Shaping a helical minibinder to a bacterial VOC family protein

A histidine stands on a strand of this bacterial VOC family protein, between a stretch of open sheet and a methionine-rich flank of loops and short helix. A 75-residue minibinder lies across this site in the starting model. All structures here are computed, and whether a mutation raises or lowers binding is a prediction that no measurement has confirmed.

Target sequence: MTQLSAYLHFNGNCREAMIFYKECLGGELQLQVIGETPMADQMPSEMRDNILHSSLVKEGFSLLASDLMGEVRPIKGNTISLCLDCGSEKEINTYFANLSAGGEIEHPLKEEFWGAIYGEVTDRFGVKWLFNFDKNQQA

Starting binder sequence: QSRNLPNLSPAGRARALSLVVALNKLIRYVRGMPAGKAETKRRLIRAIREYVDEQPELSDEQIESFRAQLERLMQ

The two are predicted to dock like this:
């Protein structure tokens, strides 16, 4: 069965971001710091605290992420959002509040005419999130 | 153990994928290193190979593929 995962690129703050996402969403977080690998002494010292690879895994999704290597700066566009299709009203309210901290609410959580609770956030790292809970699907 | 079917949980599969992406990024980083850094490049390639060999989430086929790519960069 084909599965889709999100891979996020950061420019030195991957650790902070992934810890934030674990605090917001829960799940199992793993991080590999460059400084803890055999490569550490052969790479620029400013990379020692950078994340070589990371994952946050929970039933239903996985987020992968790392810090960029080299001089490329990330460009946060407006063409992709990550959608959380939540399992309960409590869950969507919790995730929305957590992920909006320090970010911008693009669409406040509210019930739409089609019977779902919906919202949109750009989080403090510039990642765009959509939130949906279909009350009829759970009823 | 090495039956091309590692018993990876969903978390283990995510770690394996994140690692493959990271290894490909490391190879691209090494390929882009300046020609004047030849000894540092060789030491880094050896360190990456050591790291690859230590990763239980990689299959034998993945390890061999990365080893071959690293060997080519050494030349």
């Amino acid at each position: 069965m084909t599965q889709l995962s999100a891979y996020l690129h950061f420019n030195g703050n991957c650790r902070e971001a992934m810890i934030f996402y674990k605090e917001c969403l829960g799940g199992e977080l793993q991080l590999q710091v460059i400084g803890e690998t055999p490569m550490a002494d052969q790479m620029p010292s400013e990379m020692r605290d950078n994340i070589l690879h990371s994952s946050l895994v929970k039933e239903g999704f996985s987020l992968l992420a790392s810090d960029l290597m080299g001089e490329v700066r990330p460009i946060k566009g407006n063409t992709i959002s990550l959608c959380l299709d939540c399992g309960s009203e409590k869950e969507i309210n919790t995730y929305f509040a957590n992920l909006s901290a320090g970010g911008e609410i693009e669409h406040p959580l509210k019930e739409e005419f089609w019977g779902a609770i919906y919202g949109e956030v750009t989080d403090r790292f510039g990642v765009k999130w959509l939130f949906n809970f279909d009350k009829n699907q759970q009823a | 153990q090495s039956r091309n079917l590692p018993n990876l949980s969903p978390a283990g599969r995510a770690r394996a994928l994140s690692l493959v992406v990271a290894l490909n990024k490391l190879i691209r980083y090494v390929r882009g290193m300046p020609a004047g850094k030849a000894e540092t490049k060789r030491r880094l390639i050896r360190a990456i190979r050591e790291y690859v060999d230590e990763q239980p989430e990689l299959s034998d086929e993945q390890i061999e593929s990365f080893r071959a790519q690293l060997e080519r960069l050494m030349q």

The binder's first helix crosses the target's sheet, passing that histidine, H53, and reaching target M43, M47 and M69. Its second helix follows the target segment from T37 to M43. Every mutation is in the binder, and each mutant is compared with the reference, the best design so far, which is initially the starting sequence.

V21A+Y51H is computed to be unfavorable. In the first helix, A21 still meets target Y7, as the valine did. In the second, Y51 hydrogen-bonds to target Q32 and H53 while resting against T37, P38, M39 and L52. The shorter histidine keeps only the contacts with T37, P38 and M39. Its lack of reach is a likely cost, though the smaller residue at 21 may contribute.

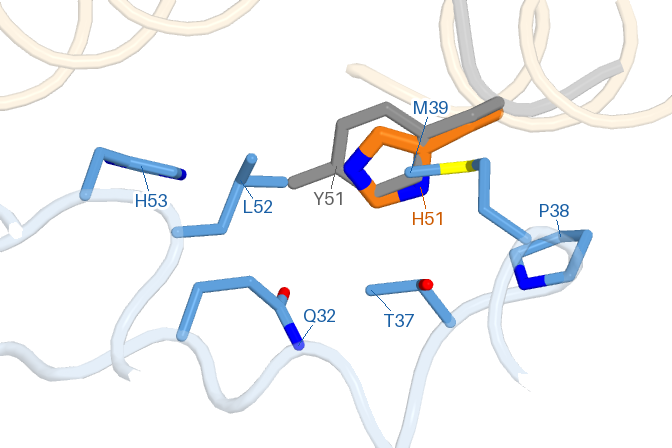
Y51H near target Q32, P38, M39 and H53, with the old side chain gray, the new one orange and the target's residues blue. Here and below, any dashes link polar atoms that lie close in one sampled model; only those that persist from model to model count as bonds in the text.

A14P+R15P+L26V+R43K is predicted to destabilize the complex. Binder L26 lies among target M43, L52 and M69, whereas valine reaches M39 and M69. P14 takes over the contact with target Q30, P15 meets target L64, and K43 stays against target Q42. Despite some new contacts nearby, consecutive prolines probably strain the first helix, since neither can donate a backbone hydrogen bond.

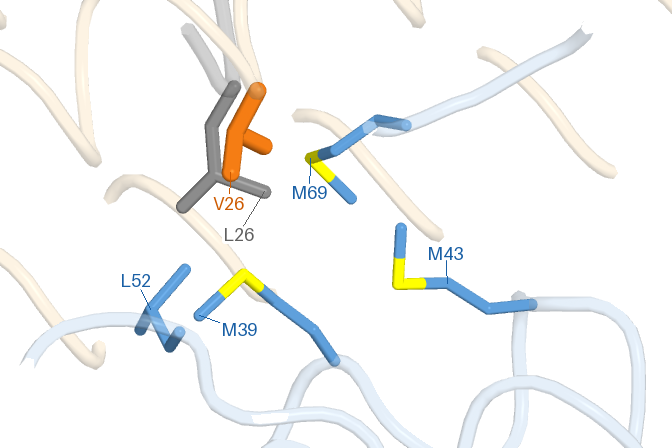
L26V among target M39, M43, L52 and M69.

With A14G+L17E+L19Y+Y51R, predicted binding diminishes sharply. The binder cannot be placed reliably, so its new contacts are unknown. Arginine replaces the aromatic ring beside target M39 and L52 with a flexible, charged chain. In the first helix, glycine may loosen the backbone, glutamate replaces a leucine that met target L64, and tyrosine adds bulk near target H53. The effects cannot be separated.

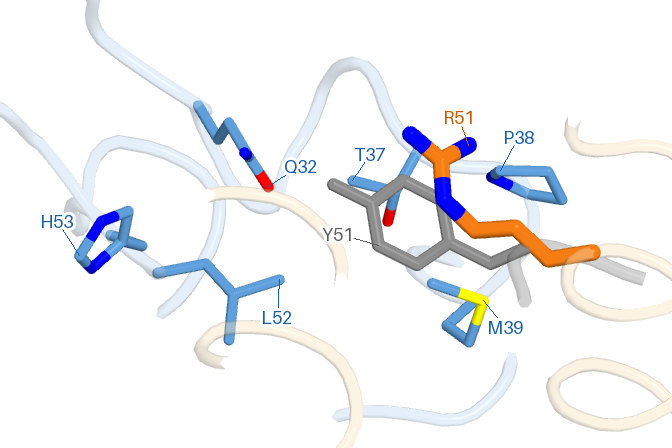
Y51R with target Q32, M39, L52 and H53.

K25D+I63V is predicted to stabilize the complex. Binder K25 hydrogen-bonds to target S66 and lies against M69, and aspartate keeps only the M69 contact. Position 63, in the third helix, has no lasting contact with the target as either residue. The contacts do not explain the gain, and neither mutation can claim it alone. Both are carried forward in the new reference.

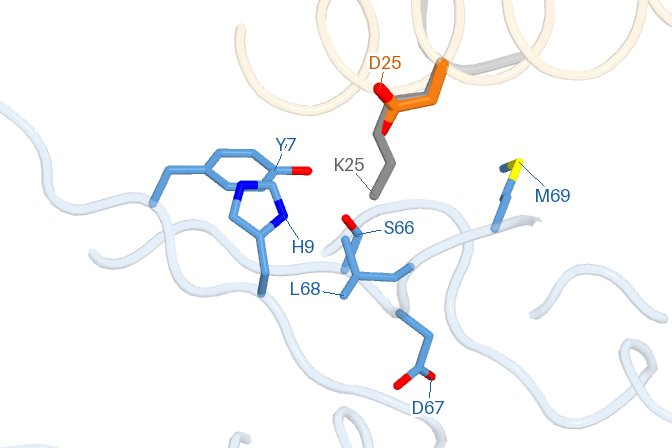
K25D near target H9, S66 and M69.

R15F+D25K+R43N+I48M leaves predicted binding about the same. Binder F15 keeps the arginine's contacts with target Q30 and H53 and adds L31 and S54. The restored lysine hydrogen-bonds to target H9 and S66, while N43 and M48 remain against target Q42 and M39, respectively. These extra contacts bring no net benefit, and the reference stands.

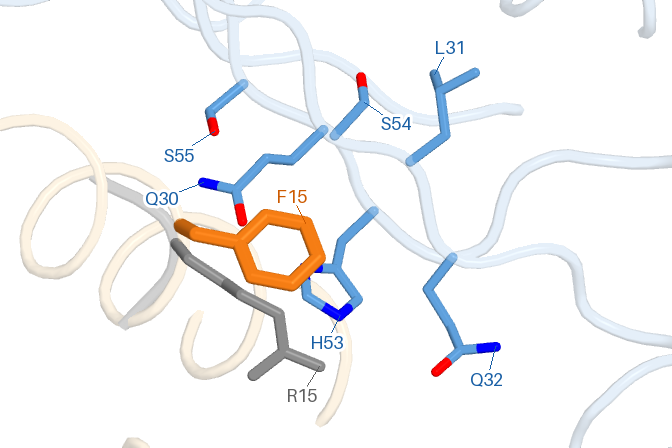
R15F beside target Q30, L31, H53 and S54.

R15K+T40R is computed to be roughly neutral and is not kept. Lysine preserves the charge at binder position 15 and the contacts with target Q30 and H53. In the second helix, T40 only grazes target Q42, while the longer arginine hydrogen-bonds to the backbone of target D41. That bond is not enough to advance this mutant.

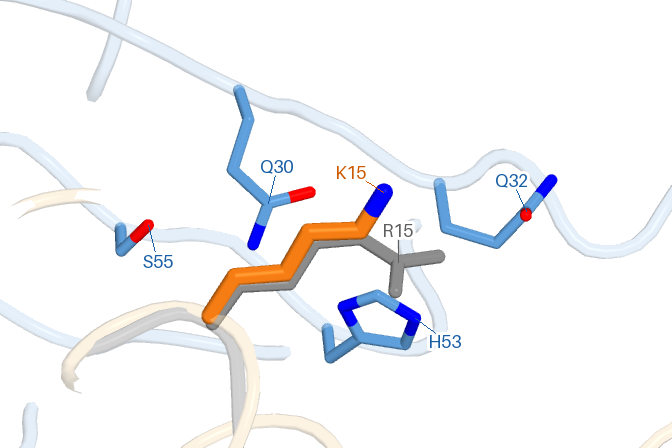
R15K beside target Q30 and H53.

For R43T+E50L, predicted stability is again essentially unchanged. Threonine at binder position 43 still meets target Q42, and leucine at 50 has only a faint contact with target P38, against which the glutamate rested. Neither of these second-helix positions appears to depend on its charge.

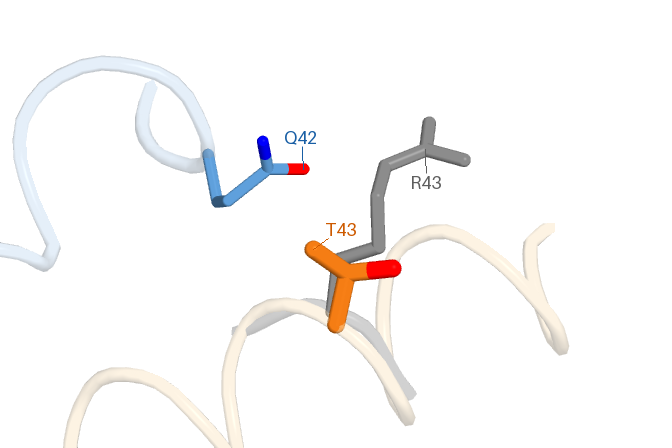
R43T next to target Q42.

L19M+A22D+L44F+E54D is computed to be strongly unfavorable, and no dependable model of the complex emerges. Binder A22 sits against target L52 and H53, where an aspartate would probably bury a charge in little space. Phenylalanine also enlarges binder L44, which fits against target M39, Q42 and M43. These are likelier causes than the changes at 19 and 54, which only brush target H53 and P38 in the reference.

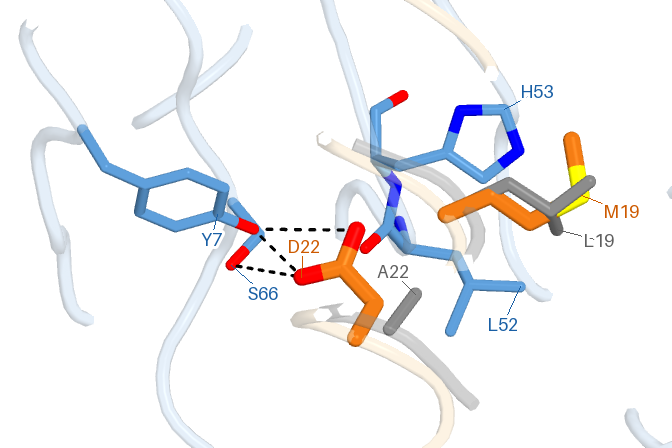
A22D and L19M near target Y7, L52 and H53.

A22P+Y51W is predicted to destabilize the complex severely. Tryptophan still covers target T37, P38, M39 and L52 and touches H53, but the hydrogen bonds to Q32 and H53 disappear. Proline at 22 keeps only target L52, and the first helix loses contacts with target Q30, L64 and M69. A distorted helix and the missing tyrosine hydroxyl could both be responsible.

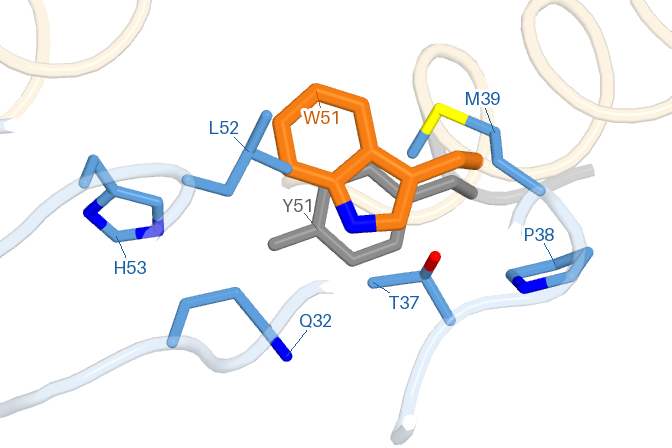
Y51W among target Q32, P38, M39, L52 and H53.

R15K+E50Q makes no appreciable difference to predicted binding. Binder K15 again lies against target Q30 and H53, and Q50 retains the contact with target P38. Both substitutions preserve a long polar side chain, which seems sufficient at these positions.

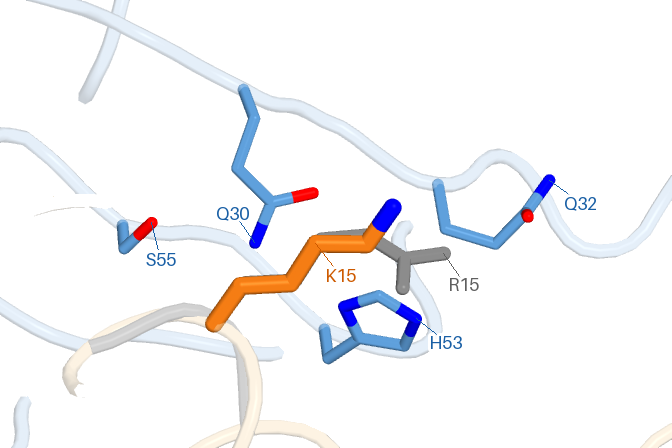
R15K with target Q30, Q32 and H53.

E50I+Y51M is predicted to diminish binding greatly. Isoleucine maintains the contact with target P38. Methionine at 51 meets target T37, M39 and L52, but loses P38 and the hydrogen bonds to Q32 and H53. A new salt bridge from binder R15 to target E28 does not compensate. Because position 50 has tolerated leucine and glutamine, the loss of tyrosine is the probable cause, suggesting that hydrophobicity alone is insufficient at 51.

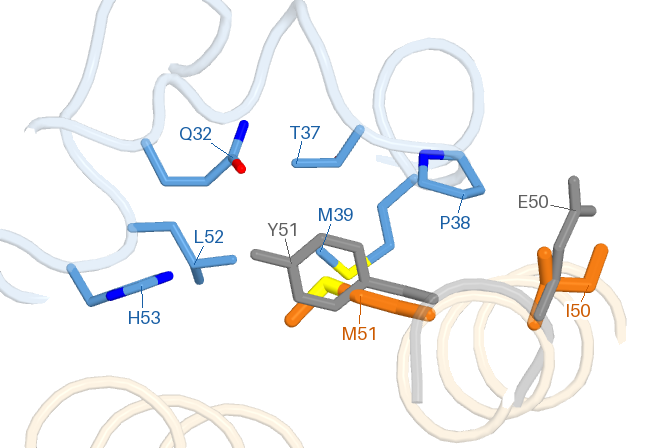
Y51M and E50I near target Q32, P38, M39 and H53.

I48L+Y51Q is computed to be highly unfavorable. Leucine at 48 stays against target M39. Glutamine at 51 hydrogen-bonds to target Q32 and touches M39, but gives up T37, P38, L52 and H53, and binder D25 and L26 lose target M69 and M43, respectively. Polarity alone seems insufficient too. Tyrosine offers both a broad ring and a hydrogen-bonding tip.

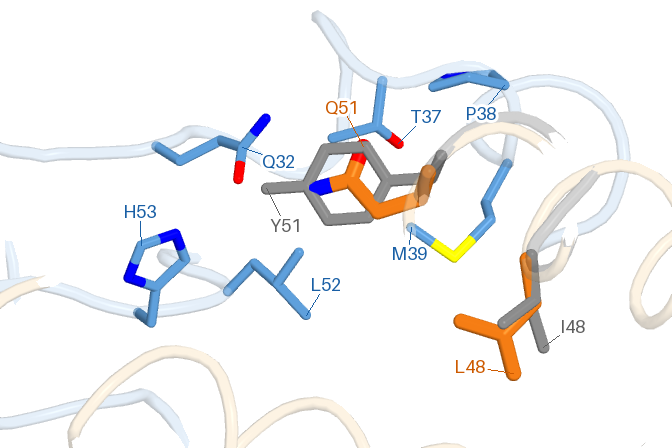
Y51Q and I48L near target Q32, M39, L52 and H53.

S9T+S18A+D25Q+E50Q has little net effect on computed stability. Alanine at 18 removes the serine's hydrogen bond to target H53, while glutamine at 25 gains one to target S66 and keeps M69. Binder Q50 still meets target P38, and loop position 9 stays clear of the target. Either the serine's bond matters little or the other changes offset its loss.

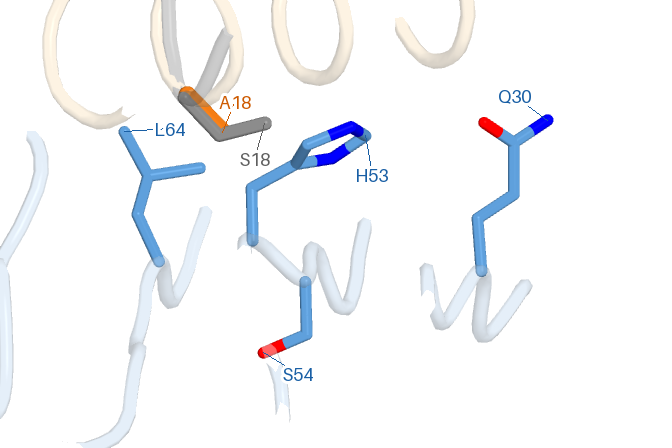
S18A near target Q30, H53, S54 and L64.

R15N+L19Y+A22W+Y51M is predicted to weaken binding drastically, leaving the binder's position uncertain. Tryptophan probably cannot fit where binder A22 faces target L52 and H53, and methionine again removes the hydrogen-bonding ring at 51. The changes at 15 and 19, both near target H53, cannot be judged against that background.

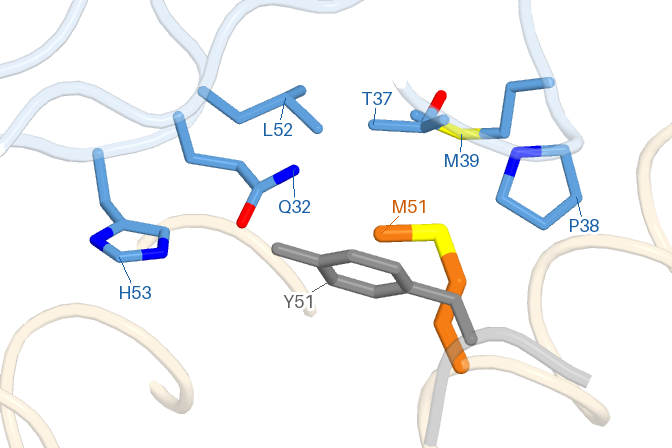
Y51M with target Q32, M39, L52 and H53.

Y29K+L44M carries a large predicted penalty in stability. Binder Y29 spreads across target M43, M47 and M69, whereas lysine meets only M47. Methionine at binder position 44 touches target M43 and P44 but loses M39 and Q42. Binder D25 and L26 also lose target M69 and M43. Methionine side chains pair well with aromatic and aliphatic groups, so disruption of this nonpolar cluster is a plausible explanation.

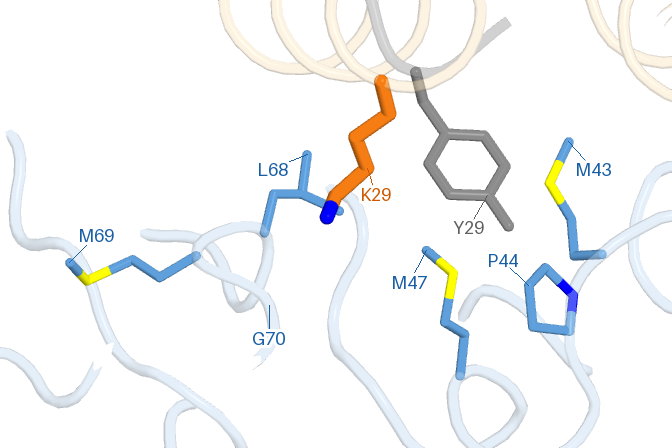
Y29K beside target M43, M47 and M69.

T40V+L44N+I48K+E50I is computed to be very unfavorable, with no trustworthy binding arrangement. Binder L44 and I48 both cover target M39 in the reference. Replacing them with an amide and a charged amine probably deprives that methionine of its nonpolar partners. The changes at 40 and 50, beside target Q42 and P38, look less disruptive but are not tested separately.

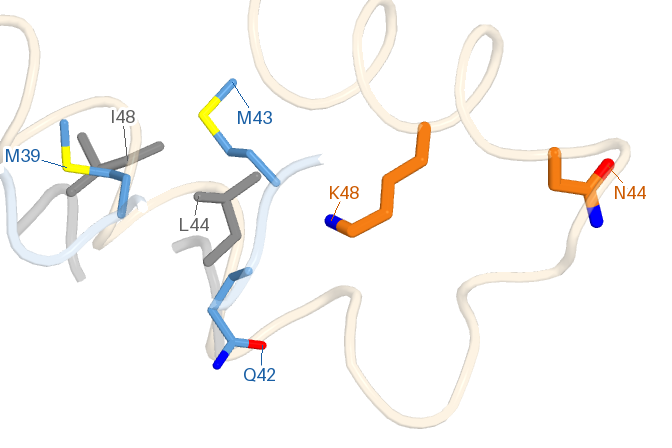
L44N and I48K near target M39, Q42 and M43, with the mutant overlaid on the reference's pose.

G12E+L17E+K37E+T40R is predicted to boost binding. Binder R40 lies along target Q42 and hydrogen-bonds to its backbone. E17 only skims target S5 and L64, giving up the leucine's firmer contact with L64, and neither E12 nor E37 engages the target steadily. Arginine supplies the clearest new interaction, but T40R brought no gain alongside R15K. The glutamates may help through overall charge or, at 12, by replacing a helix-weakening glycine. All four mutations pass into the new reference.

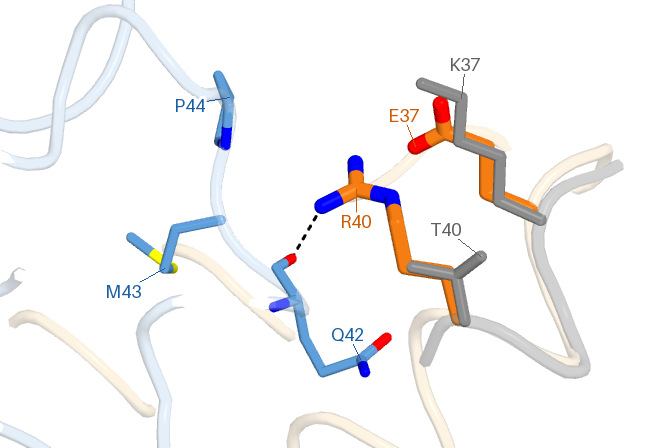
T40R and K37E near target Q42, M43 and P44.

L19P+V21L+L26F+I48M is predicted to destabilize the complex markedly. Phenylalanine at 26 adds target M39 and M43 to the leucine's L52 and M69, and M48 stays on target M39. However, L21 scarcely meets target Y7, and P19 loses target H53, as do the side-chain packing contacts of binder R15 and A22. A proline in mid-helix, perhaps aided by the larger residues, probably unseats the helix from the sheet.

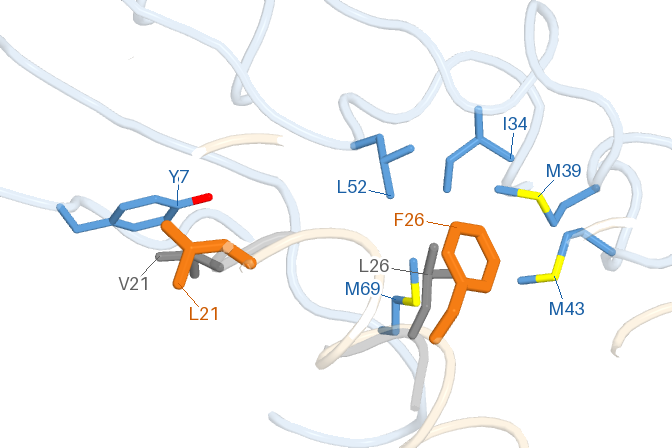
L26F and V21L near target Y7, M39, M43, L52 and M69.

For R15L+E17Q+R40K+I48Y, the predicted loss of binding is large. Binder L15 keeps target Q30 and H53, and Q17 remains marginal. Lysine at 40 loses the backbone hydrogen bond to target Q42, and tyrosine at 48 makes only slight contact with target M39. The second helix thus seems to loosen its hold at both positions, though their shares are unknown.

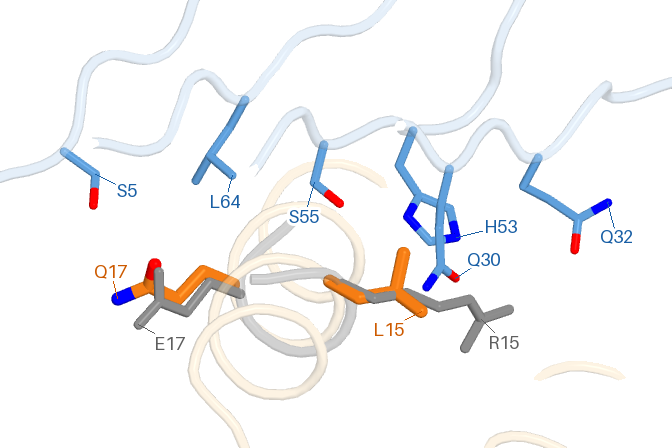
R15L and E17Q near target S5, Q30, H53 and L64.

The best design overall is the starting binder with G12E+L17E+K25D+K37E+T40R+I63V. It is predicted to bind far better than the start, and its interface is modelled with confidence.

Final binder sequence: QSRNLPNLSPAERARAESLVVALNDLIRYVRGMPAGEAERKRRLIRAIREYVDEQPELSDEQVESFRAQLERLMQ

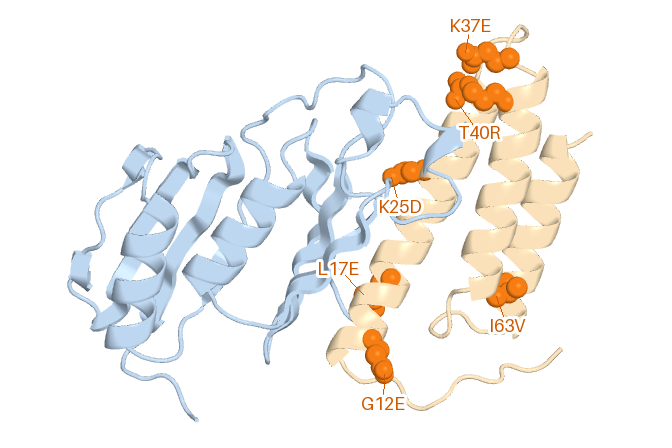
The final complex, with the target pale blue, the binder pale orange and the side chains that differ from the start as orange spheres.

Against this target, the predictions favor a tyrosine at binder position 51, with its ring against target T37, P38, M39 and L52 and hydrogen bonds to Q32 and H53. Every mutant that replaces it is computed to be unfavorable, although each carries other mutations. They also favor nonpolar cover for the target's methionines: aliphatic L44 and I48 on target M39, L26 between target L52 and M69, and aromatic Y29 across target M43, M47 and M69. Along the sheet, the favored arrangement is an unbroken first helix with a small A22 against target L52 and H53 and V21 against target Y7.

At the margins, the best design has an arginine at binder position 40 reaching the backbone of target Q42, and acidic residues at 12, 17, 25 and 37, though their individual value is unresolved. Binder positions 15, 25, 43 and 50 accept several side chains. The predictions argue against prolines in the first helix, bulk or charge at 22, polar residues facing the methionines, and any substitute at 51 that supplies only part of the tyrosine's chemistry.